Researcher: The target is xenobiotic reductase B from Bacteroidales: MCEYAEIENIKLSNGKTIKQVNEEVSKEVERIYLEGWSKGIAIPYRDNKGNIHLANPDGSEDLVEFNRKERSYKILSRVADKGKGRYAYLLIELNKLL

The starting nanobody is: QVQLVESGGGLVQAGGSLRLSCAASGRTFIISLIAWFRRAPGKEREFVAAITLVSGTTYYTDSVKGRFTISRDHAKNTVSLQMNSLRPEDTAVYYCAAIHRSFETGEYGSSWGQGTRVTVSA

Here is the predicted structure of the unmutated complex.
Amino acid sequence: MCEYAEIENIKLSNGKTIKQVNEEVSKEVERIYLEGWSKGIAIPYRDNKGNIHLANPDGSEDLVEFNRKERSYKILSRVADKGKGRYAYLLIELNKLL
Amino acid sequence: QVQLVESGGGLVQAGGSLRLSCAASGRTFIISLIAWFRRAPGKEREFVAAITLVSGTTYYTDSVKGRFTISRDHAKNTVSLQMNSLRPEDTAVYYCAAIHRSFETGEYGSSWGQGTRVTVSA
Repeated sequence: MCEYAEIENIKLSNGKTIKQVNEEVSKEVERIYLEGWSKGIAIPYRDNKGNIHLANPDGSEDLVEFNRKERSYKILSRVADKGKGRYAYLLIELNKLL
Repeated sequence: QVQLVESGGGLVQAGGSLRLSCAASGRTFIISLIAWFRRAPGKEREFVAAITLVSGTTYYTDSVKGRFTISRDHAKNTVSLQMNSLRPEDTAVYYCAAIHRSFETGEYGSSWGQGTRVTVSA
């Protein structure tokens, strides 16, 4: 990763490097998923096109639509099977907690 | 891979304004922040501004504070750099970069746009 290696140590205005901020934000996202999944809660996120996914505790993902009146999600399709979602790499850590 | 496309560059007189946009696309990465860098002729790449995508925290290099504003449109997954009170020394090619982690490998990295040219005339 030549381009990242060239910038990762640049200090931002808070005194932290780009690397430190990248790692901290990434770990915060991971903590949100591990905490929710340990309680059986699916985590919503938006993809690059603005579509909403639910990342399920088994590592699957569903494409969903939010219903504001019912304050709930309607599942439109399964877009990643069990263990295949973008956050499924966290399942190893989740299994350690259970 | 994250793909990034910059737009909004051009020629402007000193004291004028431009708004740059960065559209990000990709499916296999957790993007932690979007940053703007610039490269003036004969100089090394310089950090300009960044925004985190969880909290919206912003960072600026000292020479642009108070003049540039970075912001995000969550629905369109775009990041903008509003550049006001432009000076000749702001002349550069501006690059947007996604700072990310691969959720498949856990590796940290960056992805870059092709750049958009900004020229500020005296």

Modeller: All structures and binding outcomes here are predicted by computation rather than measured.

Researcher: Numbering each chain sequentially, what does I30R in the binder's CDR1 do?

Modeller: It comes out level with the start in the prediction. Isoleucine rests against target Tyr87 and Tyr89, while arginine lies against target Val29 instead. The trade brings no advantage, so the start remains the current lead.

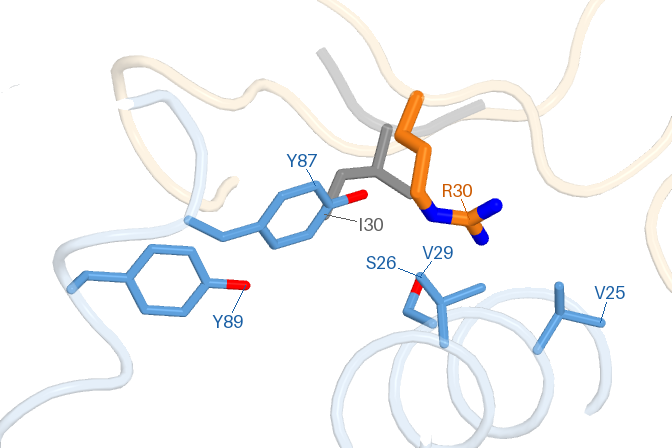
I30R near target Val29, Tyr87 and Tyr89, with the old side chain gray, the new one orange and target residues blue. In every panel, a dashed line is a polar contact in that particular model; a bond that most other predictions lack is treated as absent in the text.

Researcher: What about E107F/S110V in CDR3?

Modeller: That candidate comes out behind. Binder position 107 has no steady contact either way. Valine extends serine's contact with target Tyr4 to Glu3 and Ile7, but binder His100 loses its backbone hydrogen bond to target Asn22, which may outweigh the added packing.

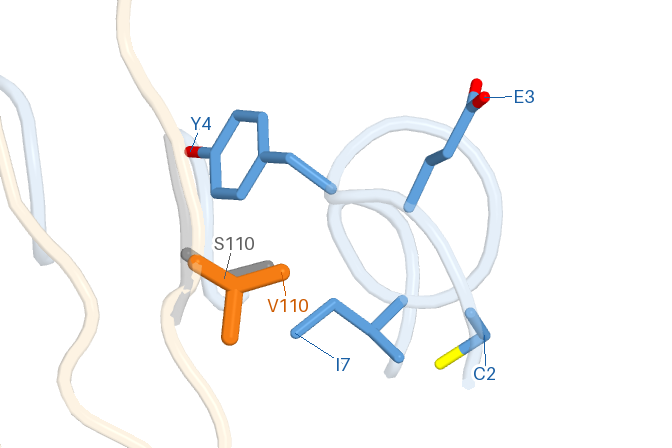
S110V beside target Glu3, Tyr4 and Ile7.

Researcher: And S32L/R101Y, in CDR1 and CDR3?

Modeller: It falls far behind, with no reliable bound arrangement. In the current lead, Ser32 hydrogen-bonds to target Asn22 and Ser26, and binder Arg101 forms a salt bridge with target Glu30. Leucine lacks the hydroxyl and tyrosine the charge, so either could be responsible.

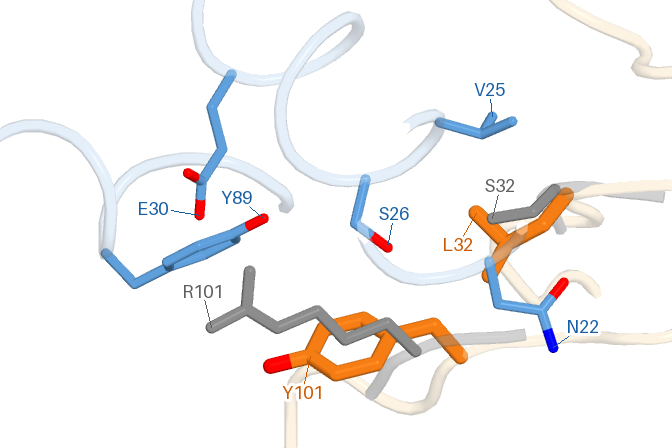
S32L/R101Y with target Asn22, Ser26 and Glu30.

Researcher: How does I99T/F103L, both in CDR3, fare?

Modeller: The prediction puts it far behind and cannot place it confidently. Binder Ile99 normally contacts target Ile18 and Asn22, and binder Phe103 meets target Arg86 and Tyr89. Both side chains shrink, possibly costing packing, but their effects cannot be separated.

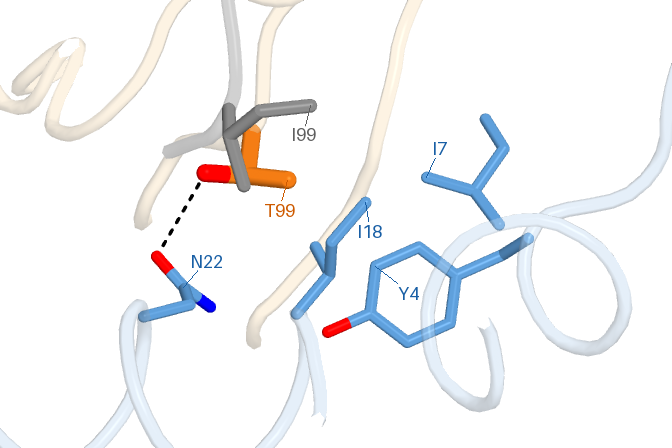
I99T among target Tyr4, Ile7, Ile18 and Asn22.

Researcher: What happens with G26V/V54F, in CDR1 and CDR2?

Modeller: It ties with the current lead and is not kept. Binder Val26 only grazes target Asn48. Phenylalanine at 54 exchanges target Val25 for Glu28, Val29 and Ile32 further along the helix, while binder Arg45 loses its salt bridge to target Glu6, perhaps offsetting any gain.

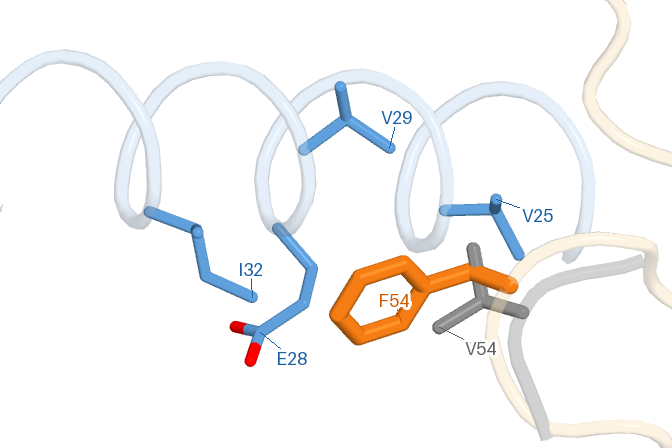
V54F beside target Val25, Glu28, Val29 and Ile32.

Researcher: And S32M/I99K?

Modeller: This pair lands far behind, without a dependable pose. Methionine cannot reproduce serine's hydrogen bonds, and lysine would bring a charge near the target's nonpolar Ile18. Both are plausible costs.

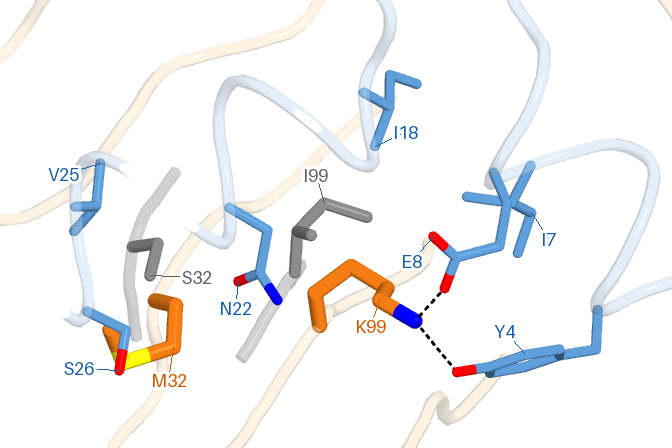
S32M/I99K with target Ile18, Asn22, Val25 and Ser26.

Researcher: What does S110E do alone?

Modeller: It comes out far behind, and its placement is uncertain. Binder Ser110 sits against target Tyr4. Glutamate may be too long for that spot, or be repelled by nearby target Glu3.

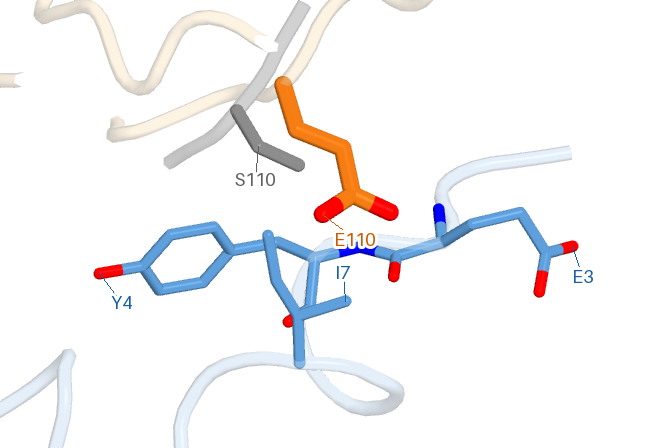
S110E near target Glu3, Tyr4 and Ile7.

Researcher: How about V54F/I99R?

Modeller: It trails by a wide margin, with no convincing complex. Since V54F is tolerated alongside G26V, suspicion falls on arginine, a long, charged replacement for the isoleucine that touches target Ile18.

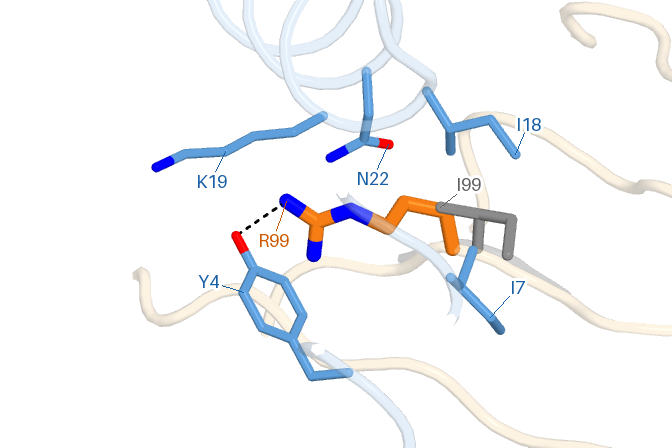
I99R among target Ile7, Ile18, Lys19 and Asn22.

Researcher: What about S55R/F103L, in CDR2 and CDR3?

Modeller: This candidate comes out ahead and becomes the current lead. Binder Ser55 has no steady partner, whereas arginine reaches target Glu28 to form a salt bridge. Leucine keeps phenylalanine's contacts with target Arg86 and Tyr89. In the binder's framework, Ser25 gains a hydrogen bond to target Asn48, and the His74 backbone gains one to target Arg46. The charge pairing is an appealing explanation, though neither mutation is isolated. Leucine's acceptance here also points to threonine as the likelier problem in I99T/F103L.

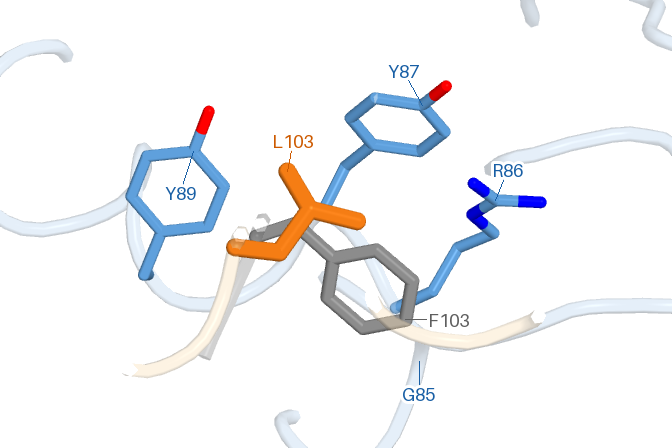
F103L beside target Arg86, Tyr87 and Tyr89.

Researcher: On that background, what does L33Y/I99L do?

Modeller: It drops far behind, with no trustworthy pose. Binder Leu33, in CDR1, and Ile99 both touch target Asn22. Tyrosine might crowd it, or leucine's different branching might fit poorly, but no new contacts are available to settle this.

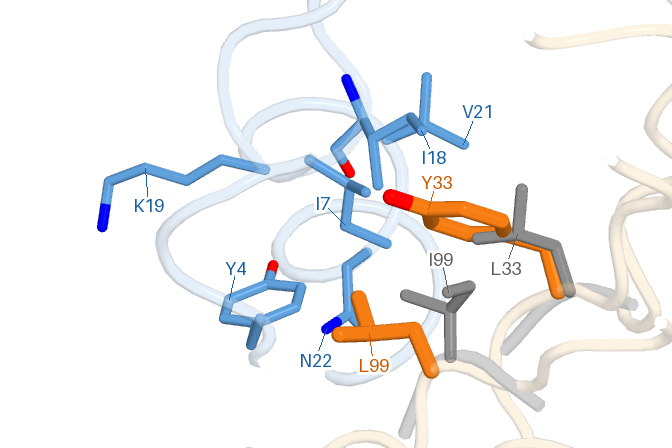
L33Y/I99L laid onto the earlier design's pose, near target Ile18, Val21 and Asn22.

Researcher: And L103F/G109E in CDR3?

Modeller: The prediction places it far behind. Phenylalanine keeps target Arg86 but loses Tyr89, and glutamate, like glycine, only brushes target Tyr4. The framework hydrogen bonds to target Asn48 and Arg46 disappear, although contacts form at the target's N-terminus. Since the start accommodates Phe103, replacing the flexible glycine may be the larger disturbance.

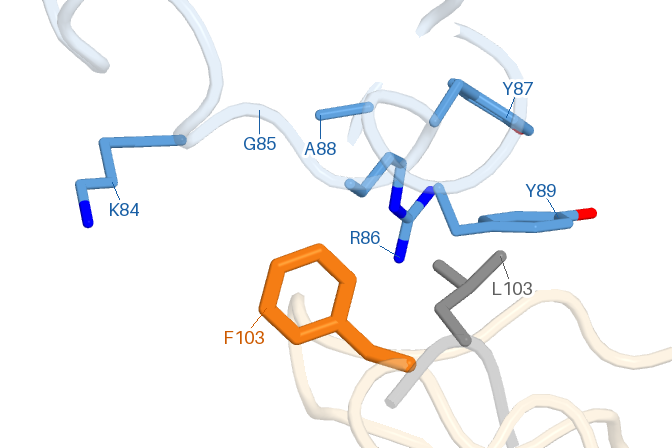
L103F with target Arg86, Tyr87 and Tyr89.

Researcher: How does S32D compare?

Modeller: It comes out far behind, and no bound position is well supported. Serine hydrogen-bonds to both the backbone and side chain of target Asn22. Aspartate adds a negative charge and normally cannot donate a hydrogen bond, which may make it a poor partner.

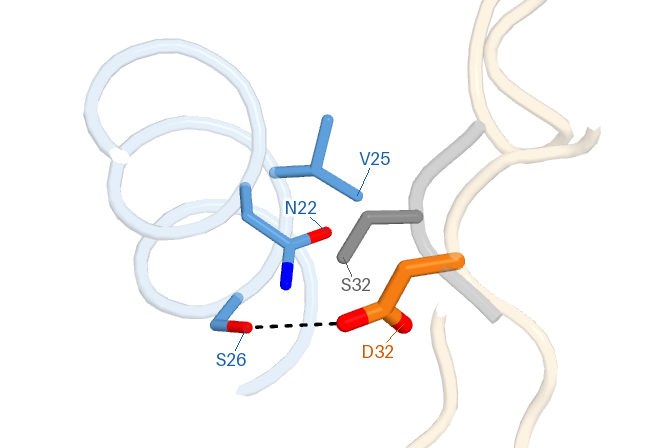
S32D beside target Asn22, Val25 and Ser26.

Researcher: And S32N?

Modeller: That moves ahead in the prediction and is carried forward. Asparagine retains the hydrogen bonding to target Asn22 and lies against target Val25 and Ser26. Binder Tyr108 takes over from Arg101 in touching that serine, while binder Ile30 loses target Val29. Asparagine is about the size of aspartate, so their contrast suggests that this site prefers a neutral hydrogen-bond donor.

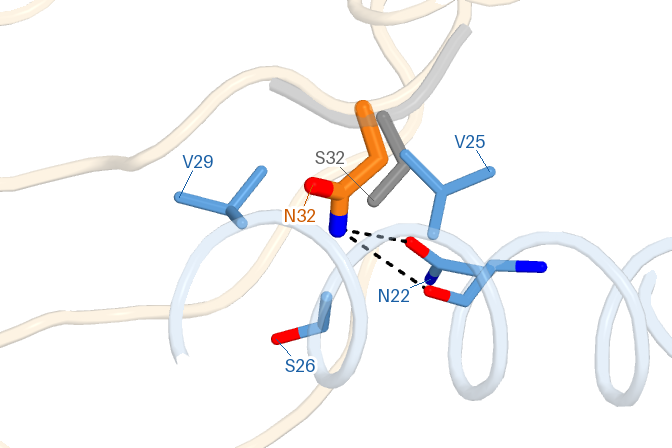
S32N beside target Asn22, Val25 and Ser26.

Researcher: What about N32L/Y108N, in CDR1 and CDR3?

Modeller: It finishes far behind the current lead. Leucine still touches the helix but gives up the hydrogen bonds to target Asn22. Binder Asn108 makes its own bond there, yet loses tyrosine's reach across target Glu23 and Ser26. Backbone hydrogen bonds from binder Arg27 and His100 also vanish, so the cost may be shared.

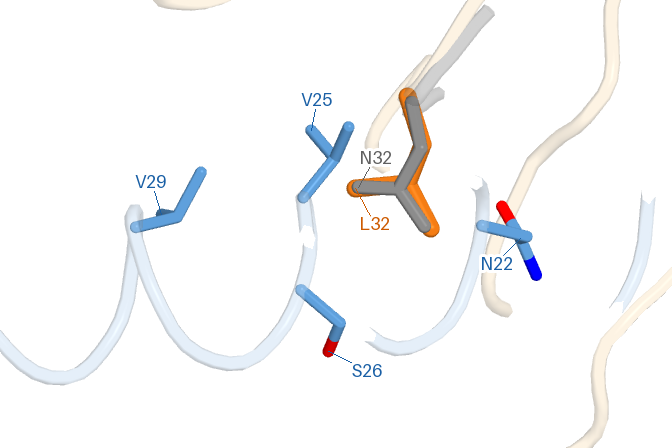
N32L with target Asn22, Val25 and Ser26.

Researcher: How does G26Y/I99F do?

Modeller: It comes out about even, so the current lead stays. Binder Tyr26 gains packing and a backbone hydrogen bond with target Asn48. Phenylalanine keeps target Ile7, Ile18 and Asn22 and adds Tyr4, suggesting there is room for a nonpolar ring. However, binder Ser25 and Leu33 lose packing against target Asn48 and Val21, respectively.

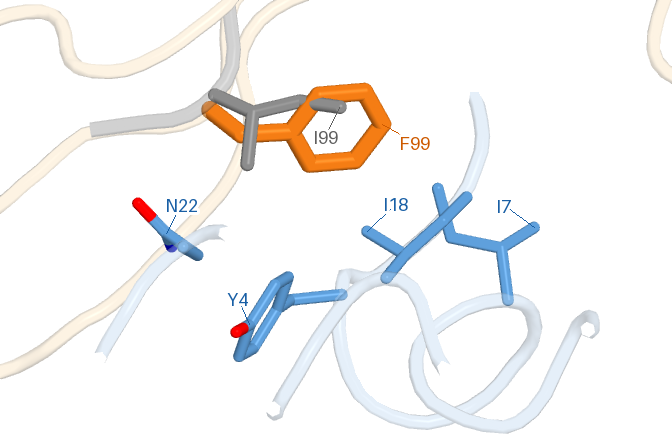
I99F among target Tyr4, Ile7, Ile18 and Asn22.

Researcher: And G26E/V54L?

Modeller: The prediction puts it ahead, making it the current lead. Where glycine merely skims target Arg86, glutamate forms a salt bridge, and it also engages target Asn48 through packing and a backbone hydrogen bond. Leucine keeps target Glu28 and trades Val25 for Val29 and Ile32. Both charge pairing with the loop and nonpolar contact along the helix could contribute.

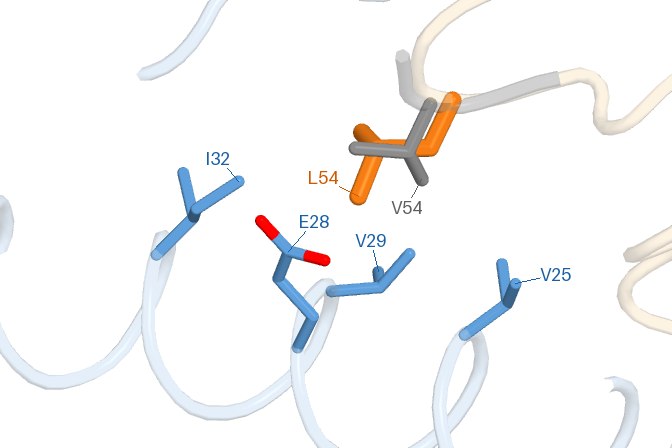
V54L beside target Val25, Glu28, Val29 and Ile32.

Researcher: What does N32G do?

Modeller: It comes out behind. Glycine scarcely reaches target Asn22 and Val25, and asparagine's hydrogen bonds are gone. Binder Tyr108 also loses target Asn22 and Ser26, suggesting that the asparagine helps organize this patch.

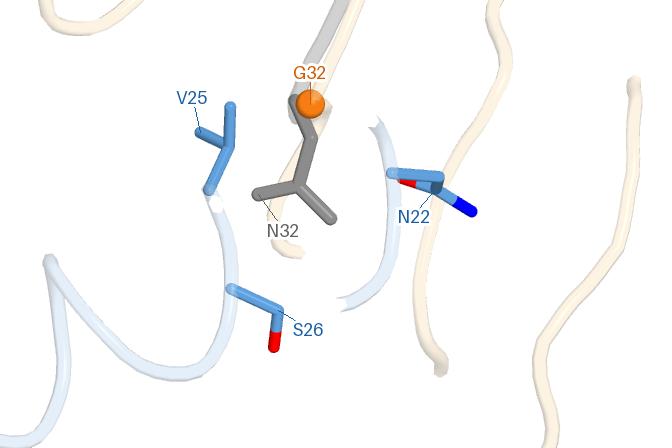
N32G near target Asn22, Val25 and Ser26.

Researcher: How about N32Q/I99W?

Modeller: This candidate falls far behind. The longer glutamine hydrogen-bonds to target Ser26 instead of Asn22, while tryptophan keeps isoleucine's partners. Binder Leu33 loses its packing against target Asn22, and His100 its backbone bond to it. Despite new hydrogen bonds elsewhere, the added bulk may disrupt the fit around that residue.

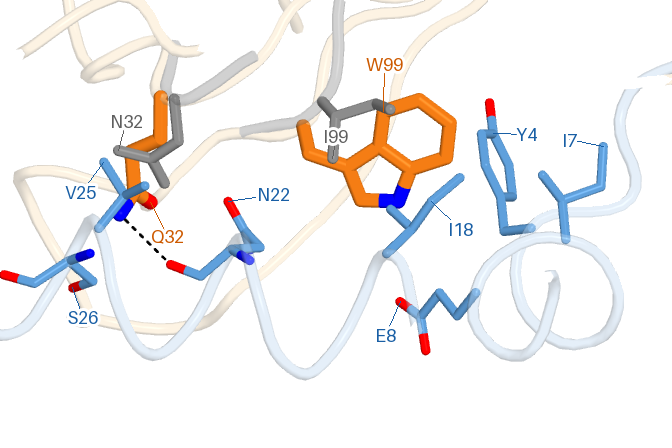
N32Q/I99W with target Ile7, Ile18, Asn22 and Ser26.

Researcher: And R101K/L103Y in CDR3?

Modeller: It draws level and is not adopted. Lysine preserves the salt bridge to target Glu30, and tyrosine preserves the contacts with target Arg86 and Tyr89, so both sites appear to allow some variation.

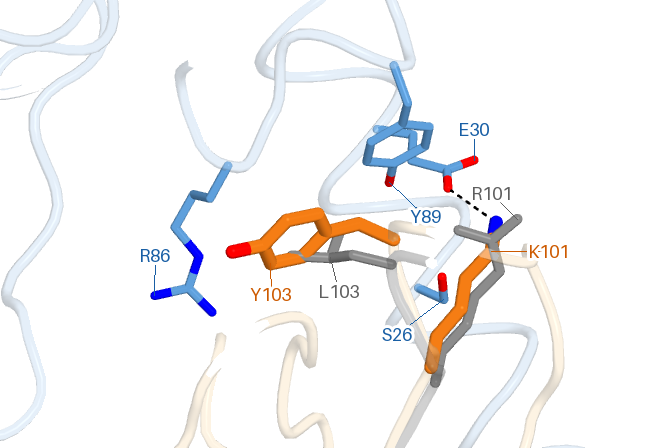
R101K/L103Y with target Glu30, Arg86 and Tyr89.

Researcher: Which candidate is best overall?

Modeller: The one carrying G26E/S32N/V54L/S55R/F103L, which comes out far ahead of the start and has a confidently predicted interface: QVQLVESGGGLVQAGGSLRLSCAASERTFIINLIAWFRRAPGKEREFVAAITLLRGTTYYTDSVKGRFTISRDHAKNTVSLQMNSLRPEDTAVYYCAAIHRSLETGEYGSSWGQGTRVTVSA

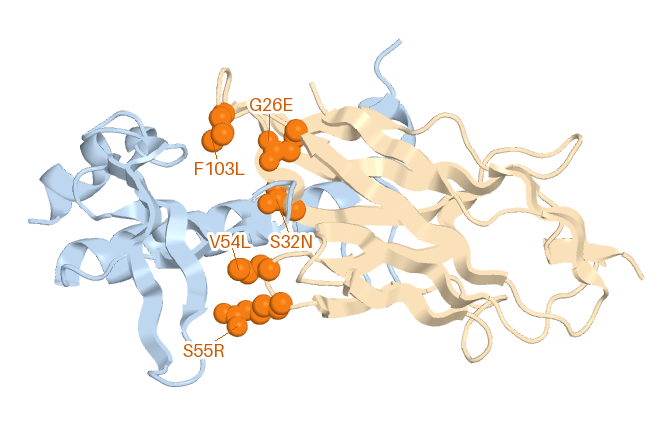
The final complex, with the target pale blue, the binder pale orange and side chains that differ from the start as orange spheres.

Researcher: What does this target want from a binder?

Modeller: The predictions favor a close fit around target Asn22, built from binder Asn32, Leu33, Ile99, Tyr108 and the His100 backbone. Position 32 does best with a compact, neutral hydrogen-bond donor, asparagine ahead of serine. Position 99 suits isoleucine and appears to tolerate phenylalanine, but being nonpolar is no guarantee, since paired mutations containing leucine or tryptophan there trail badly.

Around that center, they favor complementary charges, with binder Glu26, Arg55 and Arg101 facing target Arg86, Glu28 and Glu30, respectively. Leucine serves for packing at binder positions 54 and 103, while framework Phe37, Phe47 and Trp112 cover the target's Ile7, Ile10 and Leu12 patch.

They argue against aspartate or glycine at binder position 32 and glutamate at 110. Longer side chains at 32, polar or charged ones at 99, and the mutations L33Y, Y108N and G109E also look unfavorable, though that evidence comes only from paired changes.